Comparing nanobody variants against a bacterial globin

The target is a globin from Acidithiobacillales: MEQVSPPKRRLEPLCEKITLPVIRAVVDDFYNRIQHHPTLAEPFSIVQDWELHKDRLVHYWWTVSGGLPYKDYRYALGDKHAPLGITHSLVDDWLALFHETMLDHMDADMARRWHGMAAGIGESLRLMFAPR

The starting design is a nanobody (VHH): EVQLVESGGGVVQPGRSLRLSCAASGFTFEFFIDHWVRQAPGKGLEWIGNIDFDGVENYNPSLKSLVTISRDDSTNTLYLQMNSLRAEDTAIYYCARVTIYWDDDGGFHYKGSWGKGTLVTVSS

Every structure and outcome here is computed by a model, and none has been confirmed by experiment. Residues are numbered sequentially along each chain, not by an antibody scheme.

The nanobody's CDR1 lies along the target's N-terminal loop, around Lys8, Arg9 and Leu11, while CDR2 meets target Val64 and the loop from Arg74 to Gly78. CDR3 covers a target helix from Arg113 to Glu123. Farther along, binder His35 hydrogen bonds to target Ser124, and framework Trp47 and Trp114 rest against target Leu127. Each mutant is made from, and compared with, the best design so far, called the reference.

1. I100Q, in CDR3, leaves the predicted chance of binding about the same. Ile100 rests against target Met117 and Gly120, whereas glutamine stays on Met117, hydrogen bonds to its backbone and leaves Gly120. The new bond may offset the lost nonpolar contact. The starting design remains the reference.

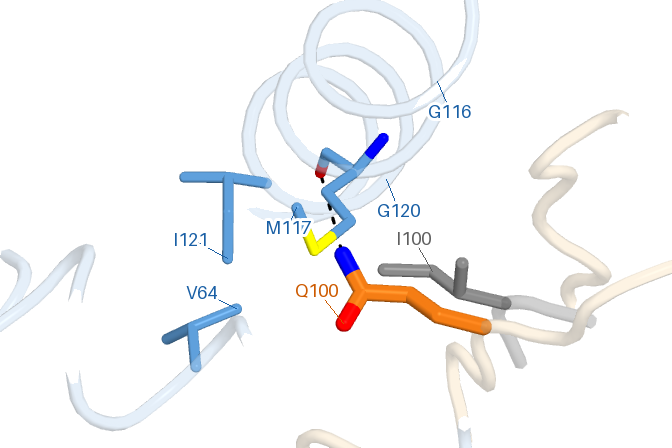
I100Q is shown near target Met117, Gly120 and Ile121, with the old side chain gray, the new one orange and the target's residues blue. Here and below, any dashes link polar atoms that lie close in one sampled model; the description keeps to bonds found in a majority of the models.

2. With F53P in CDR2, the model finds binding about as likely as before. Phenylalanine touches target Val64, while proline has no lasting partner, and neighboring binder Asp54 loses its salt bridge to target Arg74. Both contacts seem dispensable in this design. The edit is not kept.

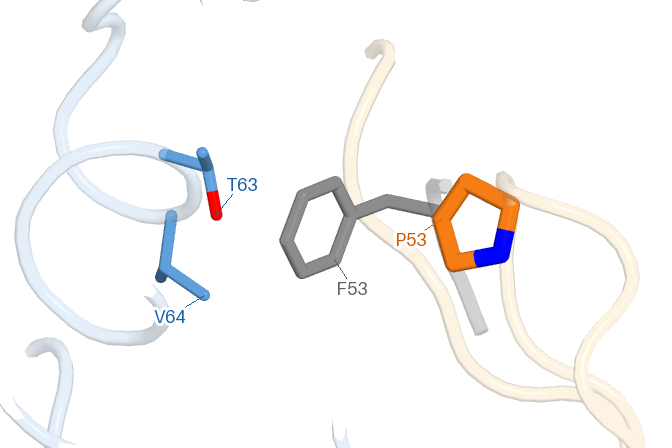
F53P is shown beside target Thr63 and Val64.

3. V98T, in CDR3, makes the nanobody less likely to bind, by the model. Valine sits against target Gly120 and Glu123. The mutant cannot be placed reliably on the target, so its contacts are unknown. Threonine is similar in shape, which suggests a cost for bringing a hydroxyl into this spot. Valine stays.

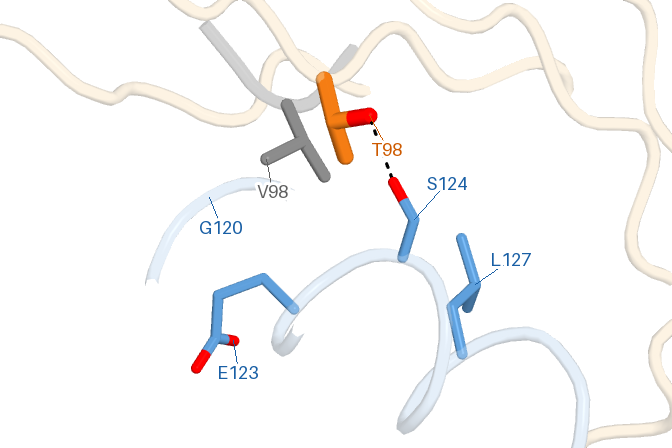
V98T is shown with target Gly120, Glu123, Ser124 and Leu127.

4. N50Y in CDR2 and W102P in CDR3 together make predicted binding far more likely. Asn50 only grazes target Met128, but tyrosine reaches across Leu77 and Met128 and hydrogen bonds to the Leu77 backbone. Proline gives up the tryptophan's contacts with target Leu11 and Glu12, while binder Asp105 gains a salt bridge and a backbone hydrogen bond to target Arg112. This mutant alone cannot divide the credit. Both edits enter the new reference.

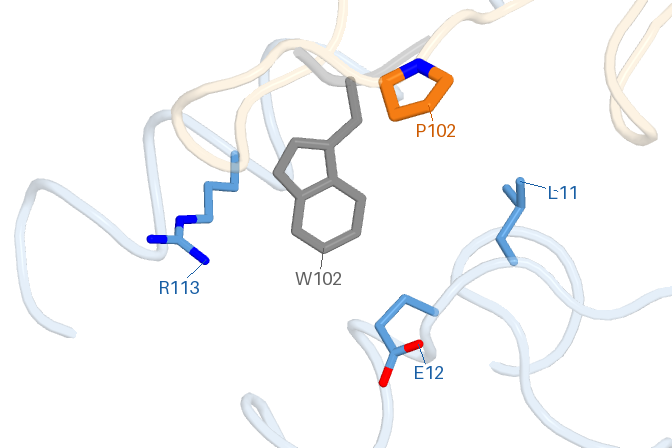
W102P is shown near target Leu11, Glu12 and Arg113.

5. Pairing E30G in CDR1 with G107L in CDR3 makes little difference to modelled binding. Glycine loses the glutamate's contacts with target Arg9, Arg10 and Leu11, including a hydrogen bond to the Leu11 backbone. Leu107 leans on target Arg112, which Gly107 hardly reaches. Loss and gain may cancel, or both may be small. Neither edit is carried forward.

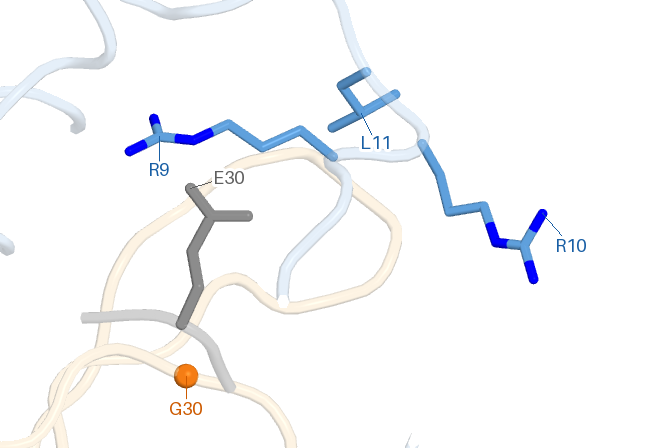
E30G is shown alongside target Arg9, Arg10 and Leu11.

6. The mutant carrying Y50N in CDR2 and D105S in CDR3 is less likely to bind, by the model. Asparagine loses the tyrosine's hold on target Leu77 and scarcely reaches Met128. Serine keeps the backbone hydrogen bond to target Arg112 but has no charge for the salt bridge. Either loss could contribute, and the reference stands.

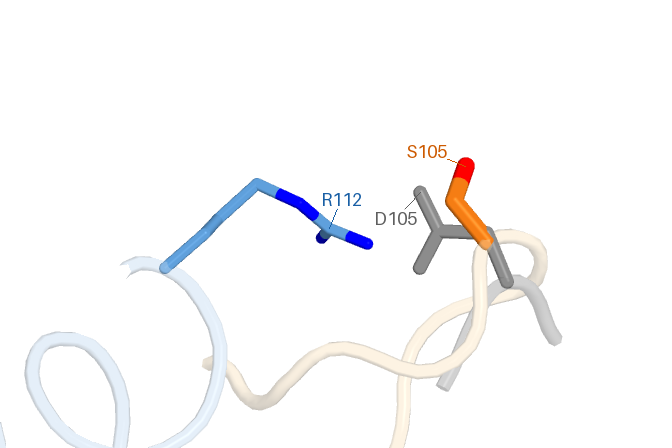
D105S is shown next to target Arg112.

7. Y50W, in CDR2, is predicted to make binding far less likely. Tryptophan touches target Leu77, Gly78, Ser124 and Leu125, but lacks the tyrosine's Met128 contact and its hydrogen bond to the Leu77 backbone. Since this is the only edit, the site appears to prefer tyrosine's shape and hydroxyl to a larger ring. Tyr50 stays.

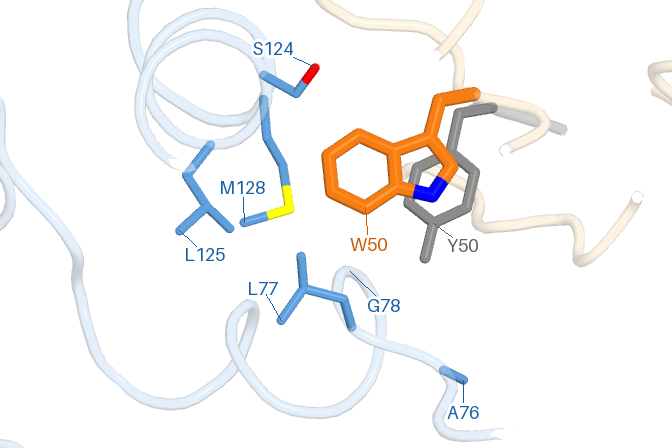
Y50W is shown among target Leu77, Gly78, Ser124, Leu125 and Met128.

8. After V56L in CDR2, the model rates the nanobody less likely to bind. Both side chains lie against target Arg74 and Ala76, so the contacts do not explain the drop. Valine is retained.

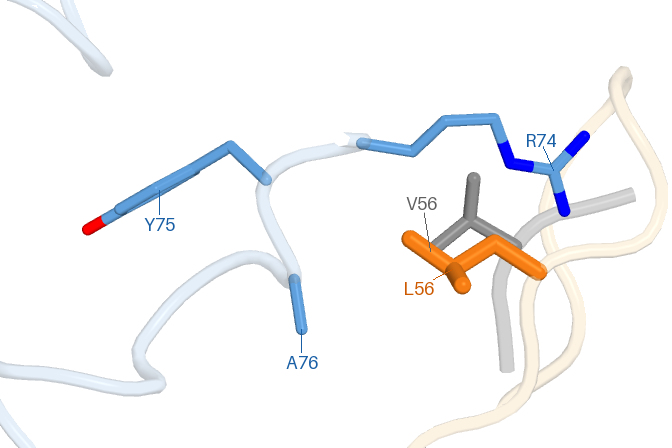
V56L is shown against target Arg74, Tyr75 and Ala76.

9. Y50I in CDR2 with Y110R in CDR3 leaves binding far less likely in the model. Isoleucine still touches target Leu77 and Met128, but its side chain cannot hydrogen bond. Arg110 covers target Ala119, Gly120 and Glu123 as tyrosine does, without forming a salt bridge to the glutamate. The missing hydroxyl at position 50 is a plausible cause, though the arginine may share the blame. Both edits are dropped.

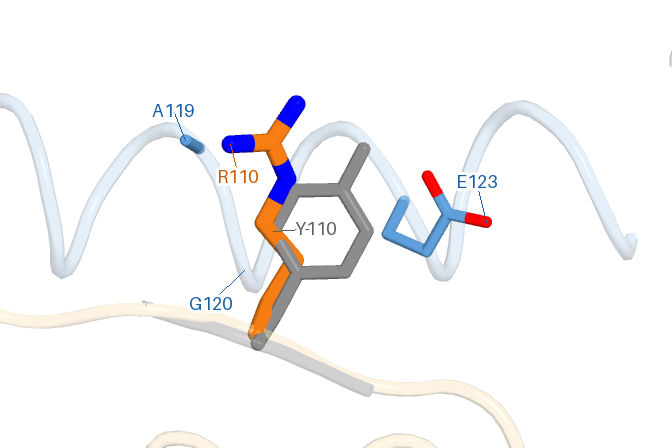
Y110R is shown with target Ala119, Gly120 and Glu123.

10. F31M, in CDR1, gives a mutant that is more likely to bind, by the model. Phenylalanine contacts target Val64 and Ile121, whereas methionine contacts Val64 and Leu11. Binder Phe53 also regains its contact with target Val64. A flexible nonpolar chain may fit this hydrophobic patch more comfortably than a rigid ring. This mutant becomes the reference.

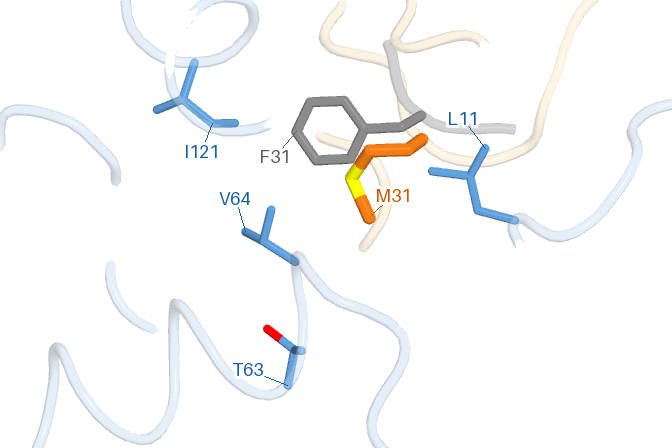
F31M is shown among target Leu11, Thr63, Val64 and Ile121.

11. With P102W in CDR3, predicted binding becomes far less likely. In the reference, proline touches target Leu11. Tryptophan keeps that contact and adds Arg113, but binder Asp105 loses its salt bridge and backbone hydrogen bond to target Arg112. This reversal shows that proline matters in its own right, perhaps by shaping the loop to suit the target helix. Pro102 stays.

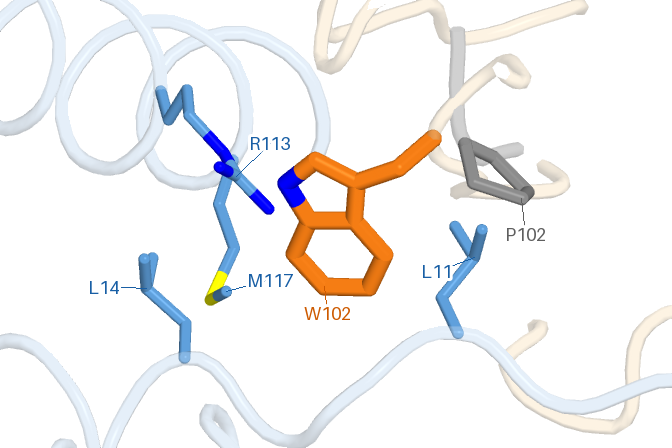
P102W is shown near target Leu11, Leu14, Arg113 and Met117.

12. G26H in CDR1 plus D105R in CDR3 leaves the modelled likelihood of binding essentially unchanged. Gly26 only brushes target Pro6, and histidine finds no stable contact. Arg105 keeps the backbone hydrogen bond to target Arg112 despite bringing a like charge close to it. Binder Asp103 takes over the salt bridge, which may cushion the charge reversal. Neither edit is kept.

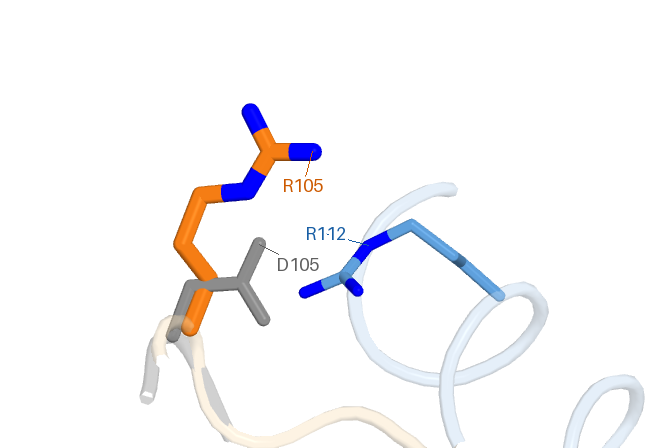
D105R is shown beside target Arg112.

13. Combining H35V in CDR1 with V98T in CDR3 makes the nanobody far less likely to bind, according to the model. Val35 touches target Met128 but loses the histidine's hydrogen bond to Ser124 and its contact with Leu127. Thr98 stays against target Glu123 and hydrogen bonds to Ser124 itself, yet the nanobody shifts and CDR1 loses contacts with target Arg9, Arg10 and Val64. The replacement bond apparently does not compensate, and the reference is unchanged.

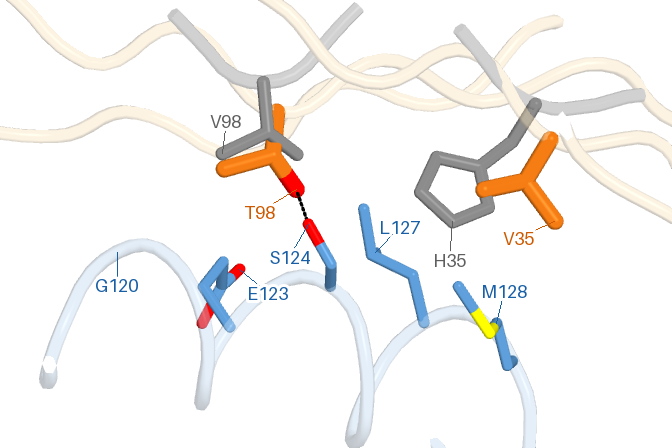
V98T and H35V are shown with target Glu123, Ser124, Leu127 and Met128.

14. F32L in CDR1 and I100L in CDR3 yield a mutant predicted to be far less likely to bind. Phe32 lightly touches target Lys8, while Leu32 meets Gly120. Ile100 nestles among target Leu11, Met117, Gly120 and Ile121, but leucine retains only Met117. Its different branching may fit this nonpolar site poorly, although the two effects are not separated. Both edits are discarded.

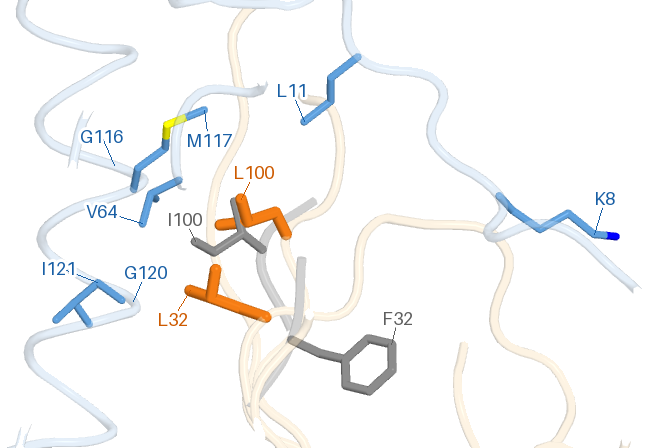
I100L and F32L are shown near target Lys8, Leu11, Met117, Gly120 and Ile121.

15. F108Y, in CDR3, is about neutral for binding in the model. Either ring lies against target Leu11, Arg113, Gly116 and Met117, though tyrosine loses the contact with Leu14. The site seems to tolerate the hydroxyl without rewarding it. Phe108 remains.

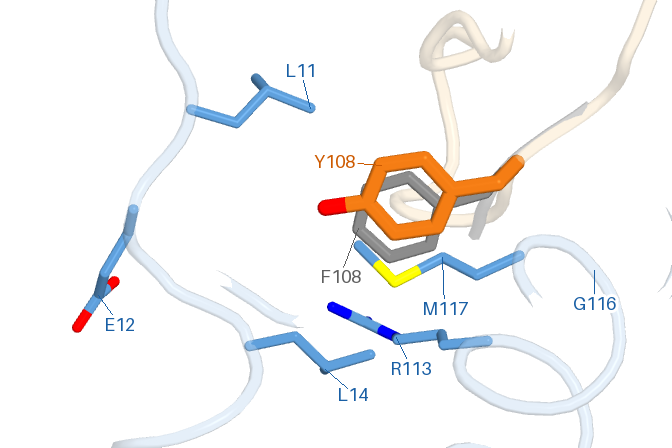
F108Y is shown among target Leu11, Leu14, Arg113, Gly116 and Met117.

16. When E30D in CDR1 accompanies I100L in CDR3, the model makes binding far less likely. Aspartate preserves the glutamate's salt bridge to target Arg10, while leucine keeps target Leu11 and Met117 but loses Gly120 and Ile121. The same losses in mutant 14 point toward I100L as the cause, though it is not tested alone. The reference holds.

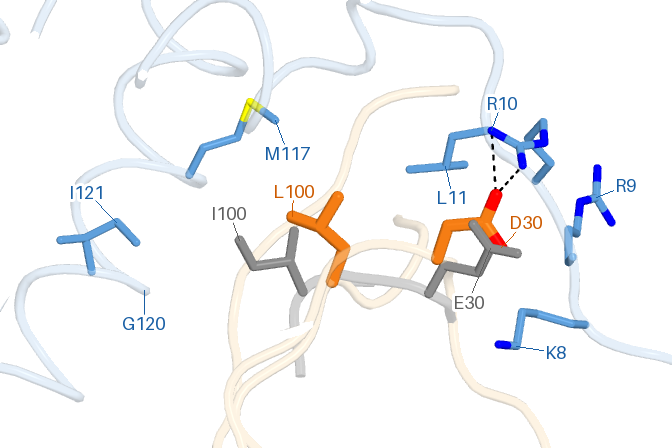
I100L and E30D are shown with target Arg10, Leu11, Met117, Gly120 and Ile121.

17. N58S, in CDR2, lowers the predicted likelihood of binding. Asparagine touches target Ala76 and hydrogen bonds to the Leu77 backbone, whereas the shorter serine bonds to the Gly78 backbone instead. Asparagine's reach may match this target loop better, and it is retained.

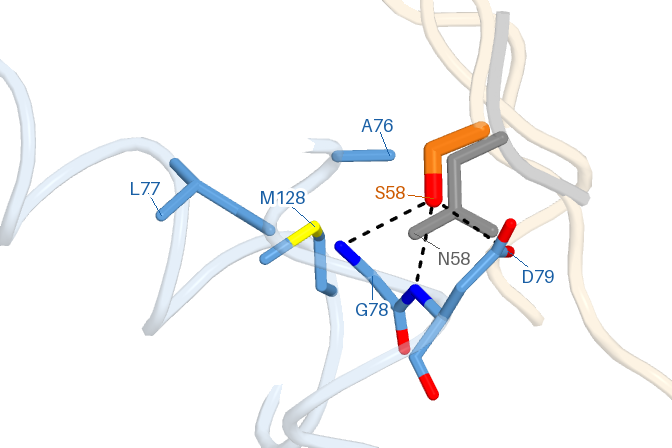
N58S is shown alongside target Ala76, Leu77 and Gly78.

18. With V98I and Y101I, both in CDR3, the nanobody is more likely to bind, by the model. Ile98 rests on target Glu123 as valine does, and Ile101 loses the tyrosine's faint contact with target Leu11. Elsewhere, framework Val37 gains contact with target Leu127, and binder Ile100 leaves target Gly120. The larger residue at 98 may fill space better, but the contacts do not settle which edit helps. Both are kept.

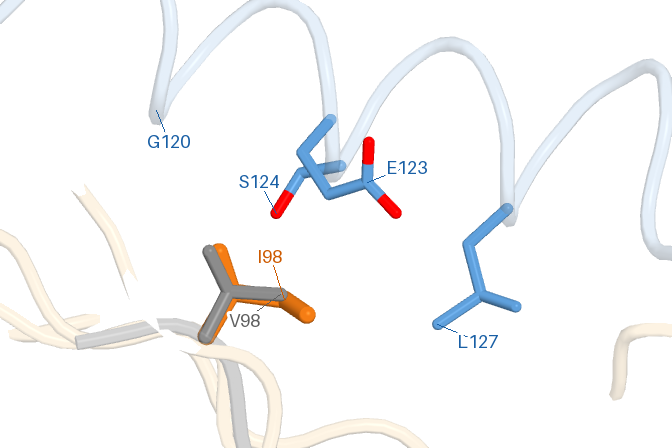
V98I is shown with target Gly120, Glu123, Ser124 and Leu127.

Mutant 18 is the best design overall. It differs from the start by F31M, N50Y, V98I, Y101I and W102P, has a confidently modelled interface, and is predicted to be far more likely to bind than the starting design.

Its sequence is: EVQLVESGGGVVQPGRSLRLSCAASGFTFEMFIDHWVRQAPGKGLEWIGYIDFDGVENYNPSLKSLVTISRDDSTNTLYLQMNSLRAEDTAIYYCARITIIPDDDGGFHYKGSWGKGTLVTVSS

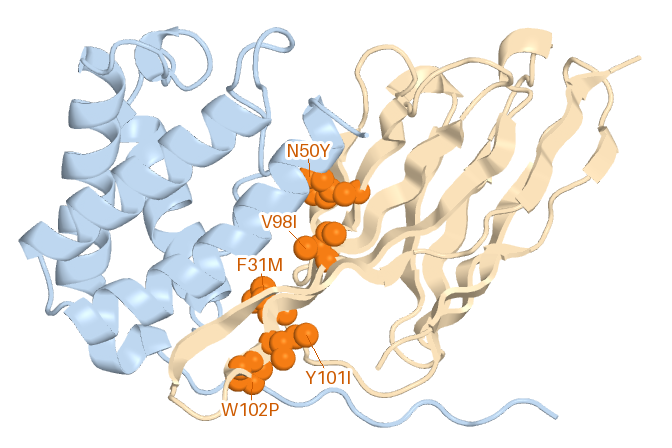
The final complex is shown with the target pale blue, the binder pale orange and the side chains that differ from the start as orange spheres.

Against this globin, the predictions favor side chains of the right shape over larger ones. The clearest preferences are for binder Tyr50, which lies against target Leu77 and Met128 and bonds to the Leu77 backbone, and for Pro102 over tryptophan in CDR3. Binder Asn58 and the compact Val56 suit the target loop around Ala76, and the flexible Met31 suits the nonpolar patch at target Leu11 and Val64.

Along the target helix, where the evidence comes mostly from paired edits, the predictions favor binder Ile100 against target Met117 and Ile121, a branched nonpolar residue at binder position 98, and binder His35 bonding to target Ser124. The best design also keeps aromatic rings at 108 and 110 and an acidic CDR3 residue near target Arg112. Binder positions 26, 30, 53, 105 and 107 appear more forgiving, and glutamine at 100 is tolerated in the starting design.

The model disfavors tryptophan at binder positions 50 and 102, leucine at 56, serine at 58 and threonine at 98. Leucine at 100, valine at 35, isoleucine at 50 and arginine at 110 also look best avoided, although each is seen only alongside another edit.